# Mutating a minibinder against a phage transglycosylase

The target is a transglycosylase SLT domain-containing protein from an uncultured Caudovirales phage.

Target sequence: MVVSIVTSLFTQAINPTPAIPELVIYKERPPLMQVDHKELARELLSKKDFKCFSYVMSKESAWKNKKNPHSSAAGVGQLLDSTYENLGMKRSKSEVAQTIAALAYIGRKYGNGGACAAALHFRKFNWY

Starting binder, 64 residues: MSEEELEVLPYKVNGIPVYIVLEDGKITVYIEEDGEITEVEIELSDSLNEVIKELVREWYEEYR

Backbone model:
Amino acid sequence: MVVSIVTSLFTQAINPTPAIPELVIYKERPPLMQVDHKELARELLSKKDFKCFSYVMSKESAWKNKKNPHSSAAGVGQLLDSTYENLGMKRSKSEVAQTIAALAYIGRKYGNGGACAAALHFRKFNWY
Amino acid sequence: MSEEELEVLPYKVNGIPVYIVLEDGKITVYIEEDGEITEVEIELSDSLNEVIKELVREWYEEYR
Repeated sequence: MVVSIVTSLFTQAINPTPAIPELVIYKERPPLMQVDHKELARELLSKKDFKCFSYVMSKESAWKNKKNPHSSAAGVGQLLDSTYENLGMKRSKSEVAQTIAALAYIGRKYGNGGACAAALHFRKFNWY
Repeated sequence: MSEEELEVLPYKVNGIPVYIVLEDGKITVYIEEDGEITEVEIELSDSLNEVIKELVREWYEEYR
């Protein structure tokens, strides 16, 4: 519930319909941090984890919304349809949604090993 | 109504609103696309947890 409320309020702030938390956002906080999807990952991950994650994303897609003509793999993370199904997510053409999906996949599959476990797997098998 | 209690990191990523919410050891990412909101829960690792806690702290310090 808290999650839905926050999301609605920020949606209203972007398409300005004010509410109590968005009044605080409008008046007393710094502006939205404007980044691209790669820089978002850099901010969310330790320096080590980001290097590992970026290694995989660079190899999979060059960080772009790439399509694979030979499988369902697509997007920044080259995730399969079955991966999205297992995550309970819908595919998005946006590179940020694809980046978040890759982070969610890595968290679920590799746990505390994180992005560096994914990168090690990728070095061995050419997939993660 | 304290902004400090929200623990929300508001981003605009490639022009797309993205909100990262830290709630008791969980990270939930909200992505607003085409008038719809996608909610993604990301499992915390020890290193991800430490990074997000620091980002929340820094953001709230800069709020002032």

The site includes an extended target loop around Met33 and Val35, which pairs with the binder's first strand, and a helical surface bearing Leu40, Leu44, Val96 and Ile100. All structures and binding effects here are computed, and none has been tested experimentally.

Each variant is made from, and compared with, the best design so far, called the reference. Mutations always refer to the binder.

## N14E

What happens when Asn14, in the loop after the first strand, becomes glutamate?

Result: Predicted affinity is higher, and this variant becomes the reference. Glu14 keeps the hydrogen bonds to the target's Val35 backbone and His37, adding packing on His37 and a bond to its backbone. This fuller grip may outweigh the nearby negative charges of target Asp36 and Glu95. The pose also shifts and contacts form elsewhere, so the gain may not be purely local.

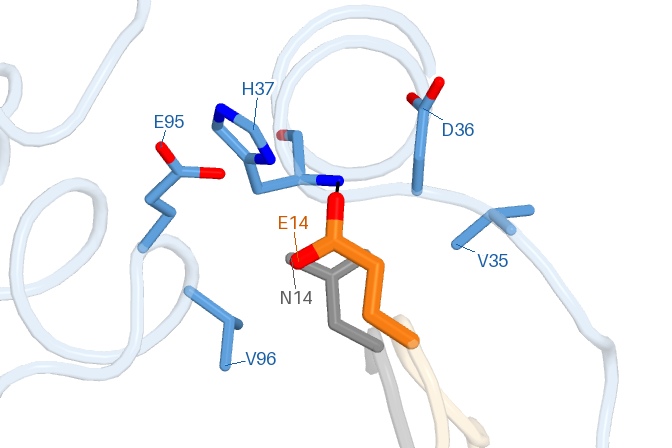
N14E near Val35, Asp36, His37 and Glu95, with the old side chain gray, the new one orange and target residues blue. Each close-up shows one of several predicted models, with close polar atoms joined by dashes; the text counts only contacts that most of the models share.

## K12L

How does leucine fare in place of Lys12, on the first strand?

Result: Predicted binding is about the same, so the reference stands. Both residues make backbone hydrogen bonds to target Met33 and Val35. Leucine adds packing on target Leu32 and Gln34, to no evident benefit.

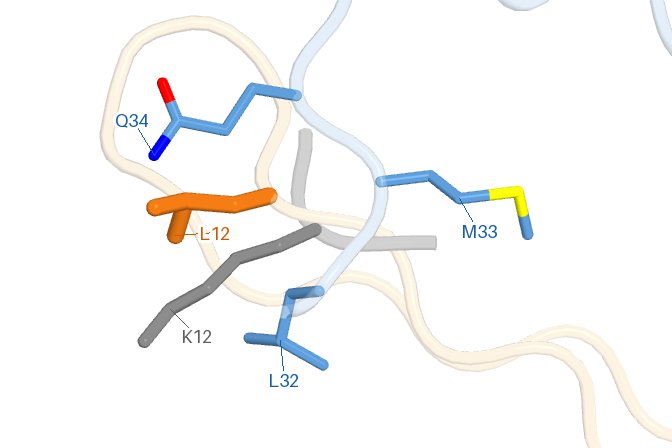
K12L beside target Leu32, Met33 and Gln34.

## L44Y and Y63F

What if loop residue Leu44 becomes tyrosine and helix residue Tyr63 becomes phenylalanine?

Result: The predicted effect is neutral, and neither mutation is kept. Tyr44 holds on to target Ile106, trades Gly107 for Leu45, Gly114 and Ala115, and hydrogen-bonds to the Ala115 backbone. Position 63 moves from target Arg29 to Pro30. Other contacts come and go, so gains and losses may cancel.

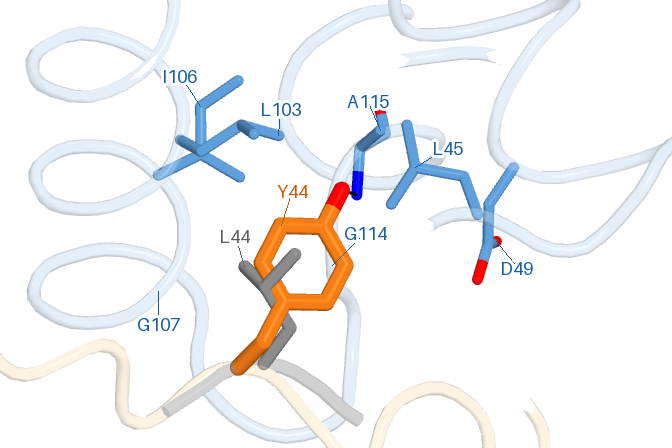
L44Y among target Leu45, Ile106, Gly107, Gly114 and Ala115.

## L9W

What does tryptophan do at Leu9, on the first strand?

Result: Predicted binding is far weaker, and the mutation is dropped. Leu9 rests against target Met33, whereas the variant cannot be docked reliably. The large indole ring may not fit beside the paired backbones.

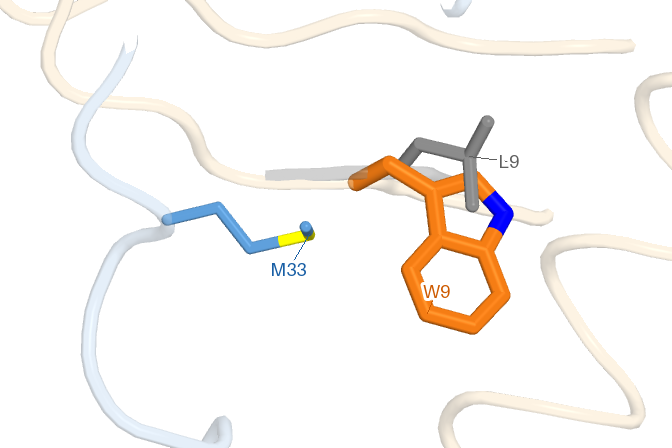
L9W next to target Met33.

## E14D

Does shortening Glu14 to aspartate matter?

Result: Predicted affinity barely changes, and Glu14 stays. Aspartate preserves the hydrogen bonds to target Val35 and His37, which suggests that either acid can do this job. It avoids the close approach to Asp36's charge but remains near Glu95.

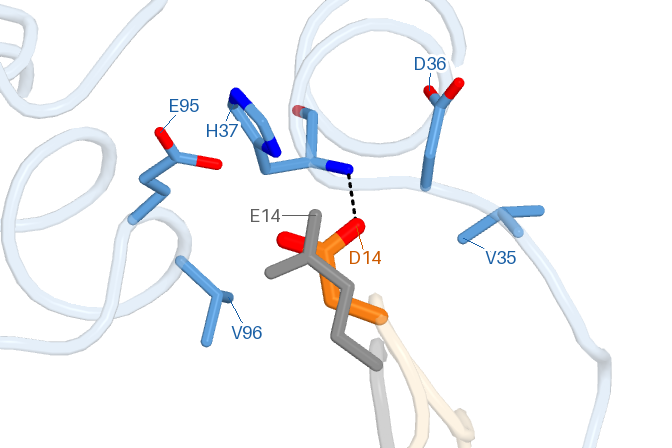
E14D with target Val35, Asp36, His37 and Glu95.

## K12F and E33N

What follows when Lys12 becomes phenylalanine and Glu33, on the third strand, becomes asparagine?

Result: The pair is expected to hurt badly and is discarded. In the reference, Lys12 pairs with the target's backbone and Glu33 hydrogen-bonds to target Ser92 and Ser94. The variant has no dependable binding pose. Shorter, uncharged asparagine might miss the serines, but neither mutation can be singled out.

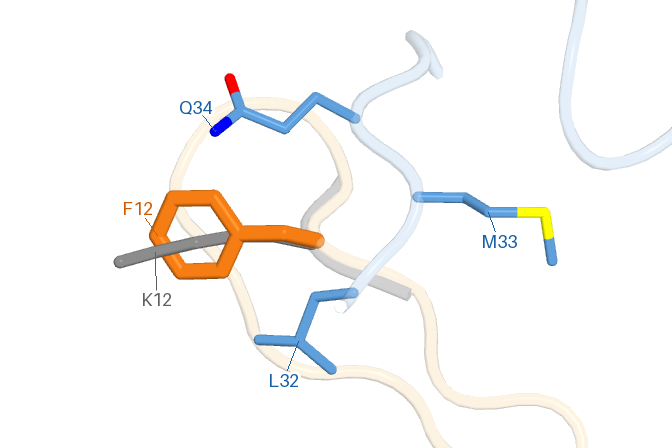
K12F beside target Leu32, Met33 and Gln34.

## V8Y and V18Y

How do tyrosines fare at Val8 and Val18, on the first and second strands?

Result: Predicted affinity is much lower, so both valines stay. Val8 lies against target Tyr26, while Val18 only grazes Leu40 and Val96. With the tyrosines, no convincing complex emerges. Either ring might crowd the interface, so light contact need not mean spare room.

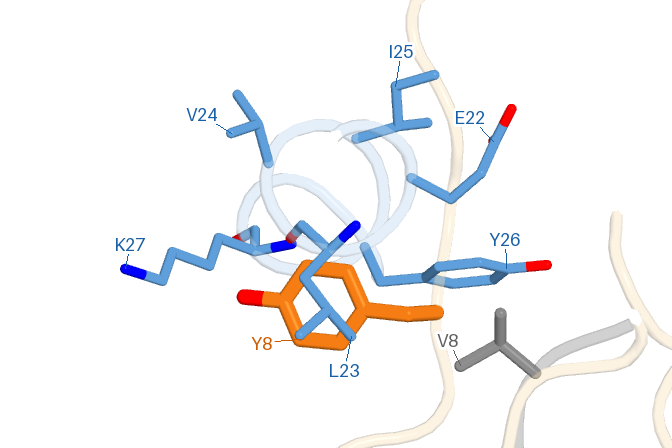
V8Y, overlaid on the reference pose, near target Glu22 through Lys27.

## S47N

What if Ser47, near the start of the helix, becomes asparagine?

Result: Predicted binding is essentially unchanged, and serine stays. Both small polar side chains hydrogen-bond to target Asp49, so the swap seems to exchange one donor for another.

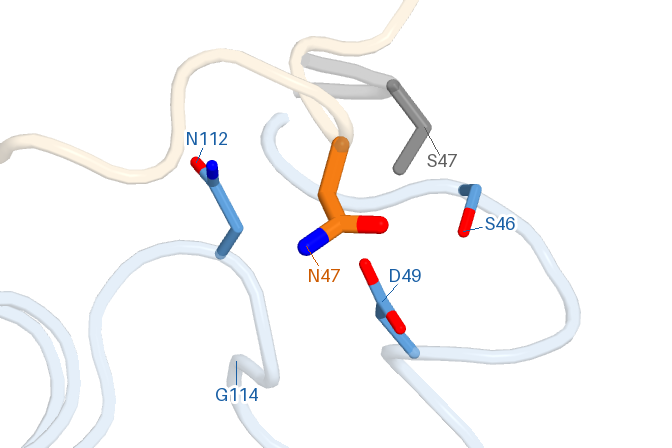
S47N near target Ser46, Asp49 and Asn112.

## K12P and S47F

What is the effect of proline at Lys12 together with phenylalanine at Ser47?

Result: The predicted effect is strongly negative, and the reference stands. The variant's placement on the target is uncertain. Proline lacks the backbone NH used in pairing with the target's Met33–Val35 stretch, and phenylalanine's side chain cannot hydrogen-bond to target Asp49. Either could contribute.

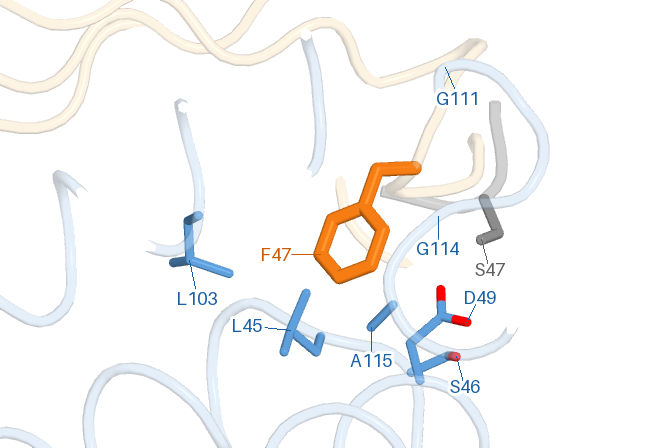
S47F, overlaid on the reference pose, near target Leu45, Ser46 and Asp49.

## E33K

What does reversing the charge of Glu33 do?

Result: This mutation is predicted to diminish binding sharply and is not kept. Glutamate accepts hydrogen bonds from target Ser92 and Ser94, while the lysine variant finds no reliable pose. Lysine cannot accept those bonds and may also be repelled by target Lys93. Losing the carboxylate could likewise explain the earlier variant containing E33N.

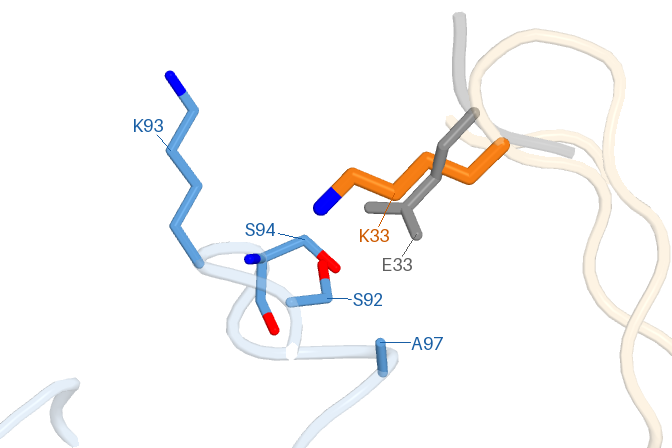
E33K, overlaid on the reference pose, near target Ser92, Lys93 and Ser94.

## V29K

How does lysine fare at Val29, on the third strand?

Result: Predicted affinity is far lower, so valine remains. Val29 sits against target Ile100, and with lysine the complex cannot be modeled with confidence. Burying a charge against this nonpolar surface is probably costly.

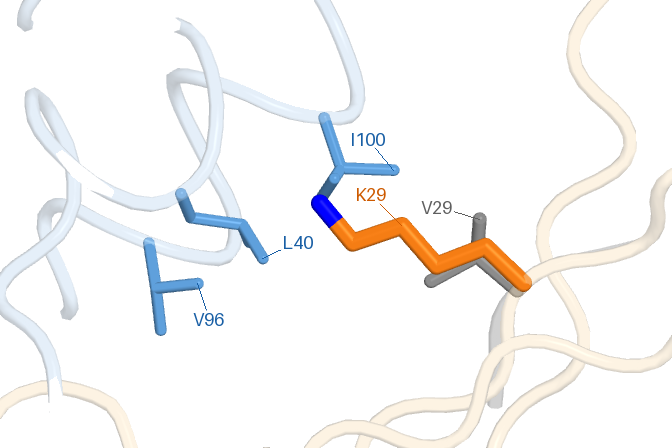
V29K, overlaid on the reference pose, facing target Leu40, Val96 and Ile100.

## S45N

What happens when Ser45, in the loop before the helix, becomes asparagine?

Result: Predicted binding is stronger, and this variant is the new reference. Asn45 still touches target Asn112 and now hydrogen-bonds to Asp49, while binder Ser47 loses its bond to that residue. The longer amide may be a better-placed partner. Other contacts shift too, with binder Val18 settling onto target Val96 and binder Leu44 onto Gly114.

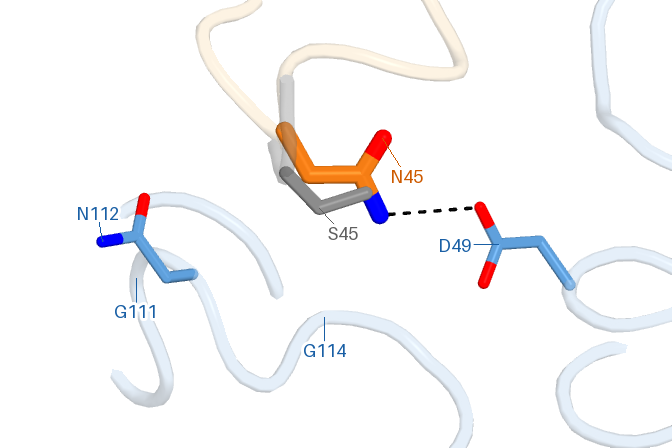
S45N with target Asp49, Asn112 and Gly114.

## K12L with Asn45 present

How does leucine at position 12 fare in the updated reference?

Result: Here the mutation is expected to hurt, and Lys12 stays. Leucine keeps the backbone bonds and Leu32 contact and adds target Gln34, so local contacts do not explain the drop. Farther off, binder Leu44 leaves target Gly114 and binder Val51 leaves target Leu44, although binder Leu48 gains target Leu45. A mutation predicted to be neutral in one background can be costly in another.

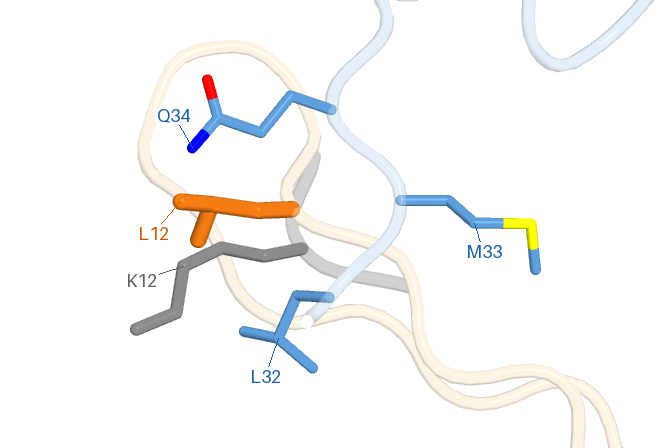
K12L in the Asn45 background, beside target Leu32, Met33 and Gln34.

## W59Y

What if Trp59, on the helix, becomes tyrosine?

Result: Predicted affinity holds about level, and tryptophan is retained. Tyrosine still lies against target Pro30 and Met33. It gives up Arg29 but hydrogen-bonds to the Pro30 backbone, apparently an even trade.

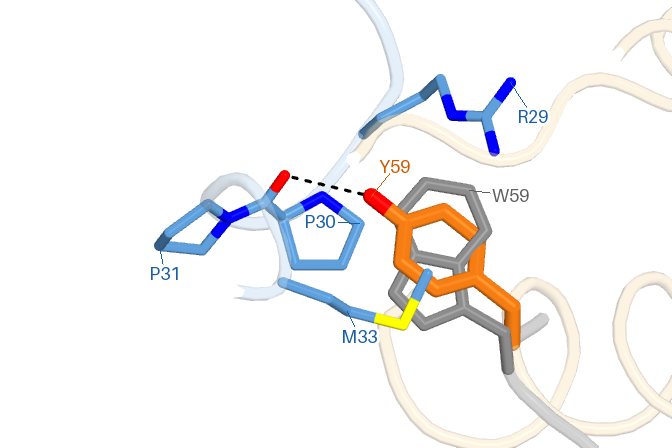
W59Y near target Arg29, Pro30 and Met33.

## Y11F

Does removing the hydroxyl of Tyr11, on the first strand, matter?

Result: Predicted binding is weaker, so tyrosine stays. Phenylalanine still contacts target Met33 and Leu40 but loses the hydrogen bond to Glu43 and the packing on Val35. Binder Val18 also slips off target Val96. The hydroxyl probably helps seat the ring as well as supplying a polar bond.

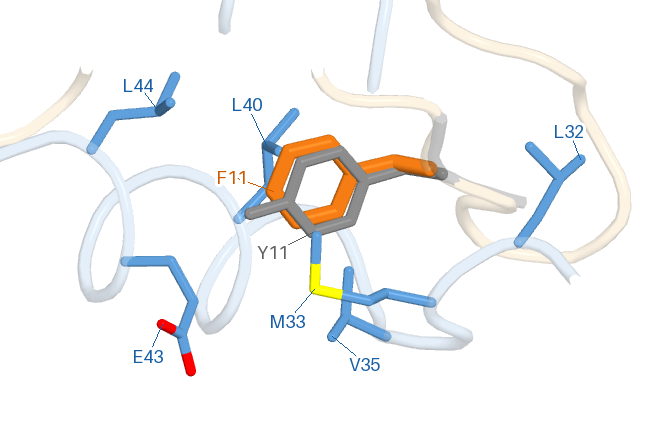
Y11F among target Met33, Val35, Leu40 and Glu43.

## L48F and L55R

What happens on the helix when Leu48 becomes phenylalanine and Leu55 becomes arginine?

Result: The pair is predicted to boost binding, and both mutations are kept. Phe48 extends its packing from target Leu44 to Leu45 as well. Leu55 only brushes target Glu43 and Leu44, whereas Arg55 forms a salt bridge with Glu43 and a hydrogen bond to its backbone. Both changes suit their surroundings, but their contributions cannot be separated.

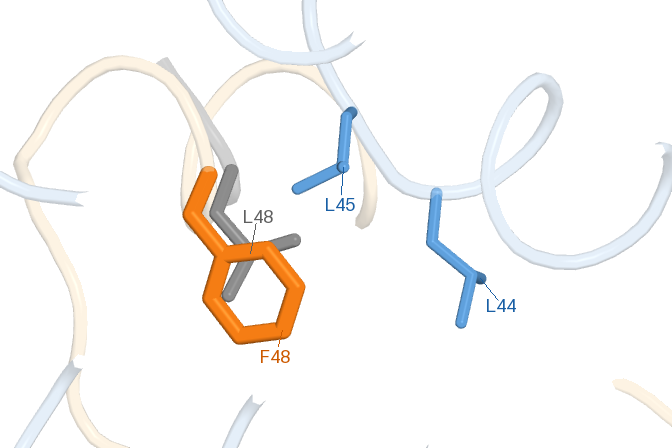
L48F against target Leu44 and Leu45.

## The best design

The best design carries N14E, S45N, L48F and L55R. Its predicted binding is far stronger than the starting binder's, and its interface is modeled with confidence.

Final sequence: MSEEELEVLPYKVEGIPVYIVLEDGKITVYIEEDGEITEVEIELNDSFNEVIKERVREWYEEYR

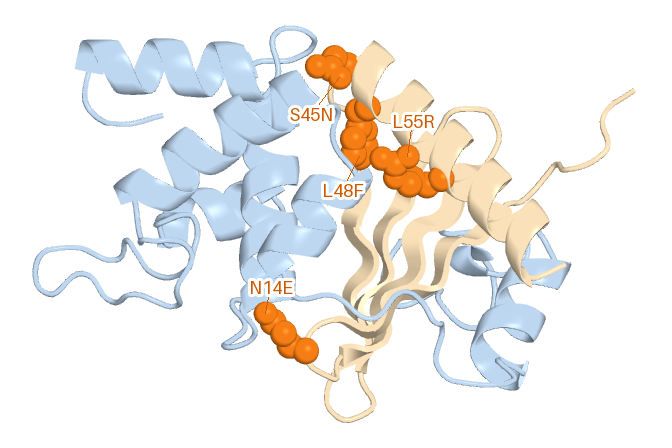
The final complex, with the target pale blue, the binder pale orange and mutated side chains as orange spheres.

## What this target wants from a binder

The predictions favor a binder strand that pairs with the backbone of target Met33 and Val35, with leucine at binder position 9, tyrosine at 11 reaching target Glu43, and lysine retained at 12. Either acid at 14 serves against target His37.

Nonpolar binder residues, including Val13, Val18, Val29 and Ile31, cover the patch formed by target Leu40, Val96 and Ile100. Polar partners complete the modeled interface: binder Glu33 for target Ser92 and Ser94, and Asn45 for Asp49. On the helix, Phe48 against target Leu44 and Leu45 and Arg55 against Glu43 are favored as a pair, while position 59 accepts tryptophan or tyrosine.

The predictions argue against tryptophan at 9, lysine at 29 or 33, and losing the Tyr11 hydroxyl. Paired tyrosines at 8 and 18, K12F with E33N, and K12P with S47F are also disfavored, though only as combinations.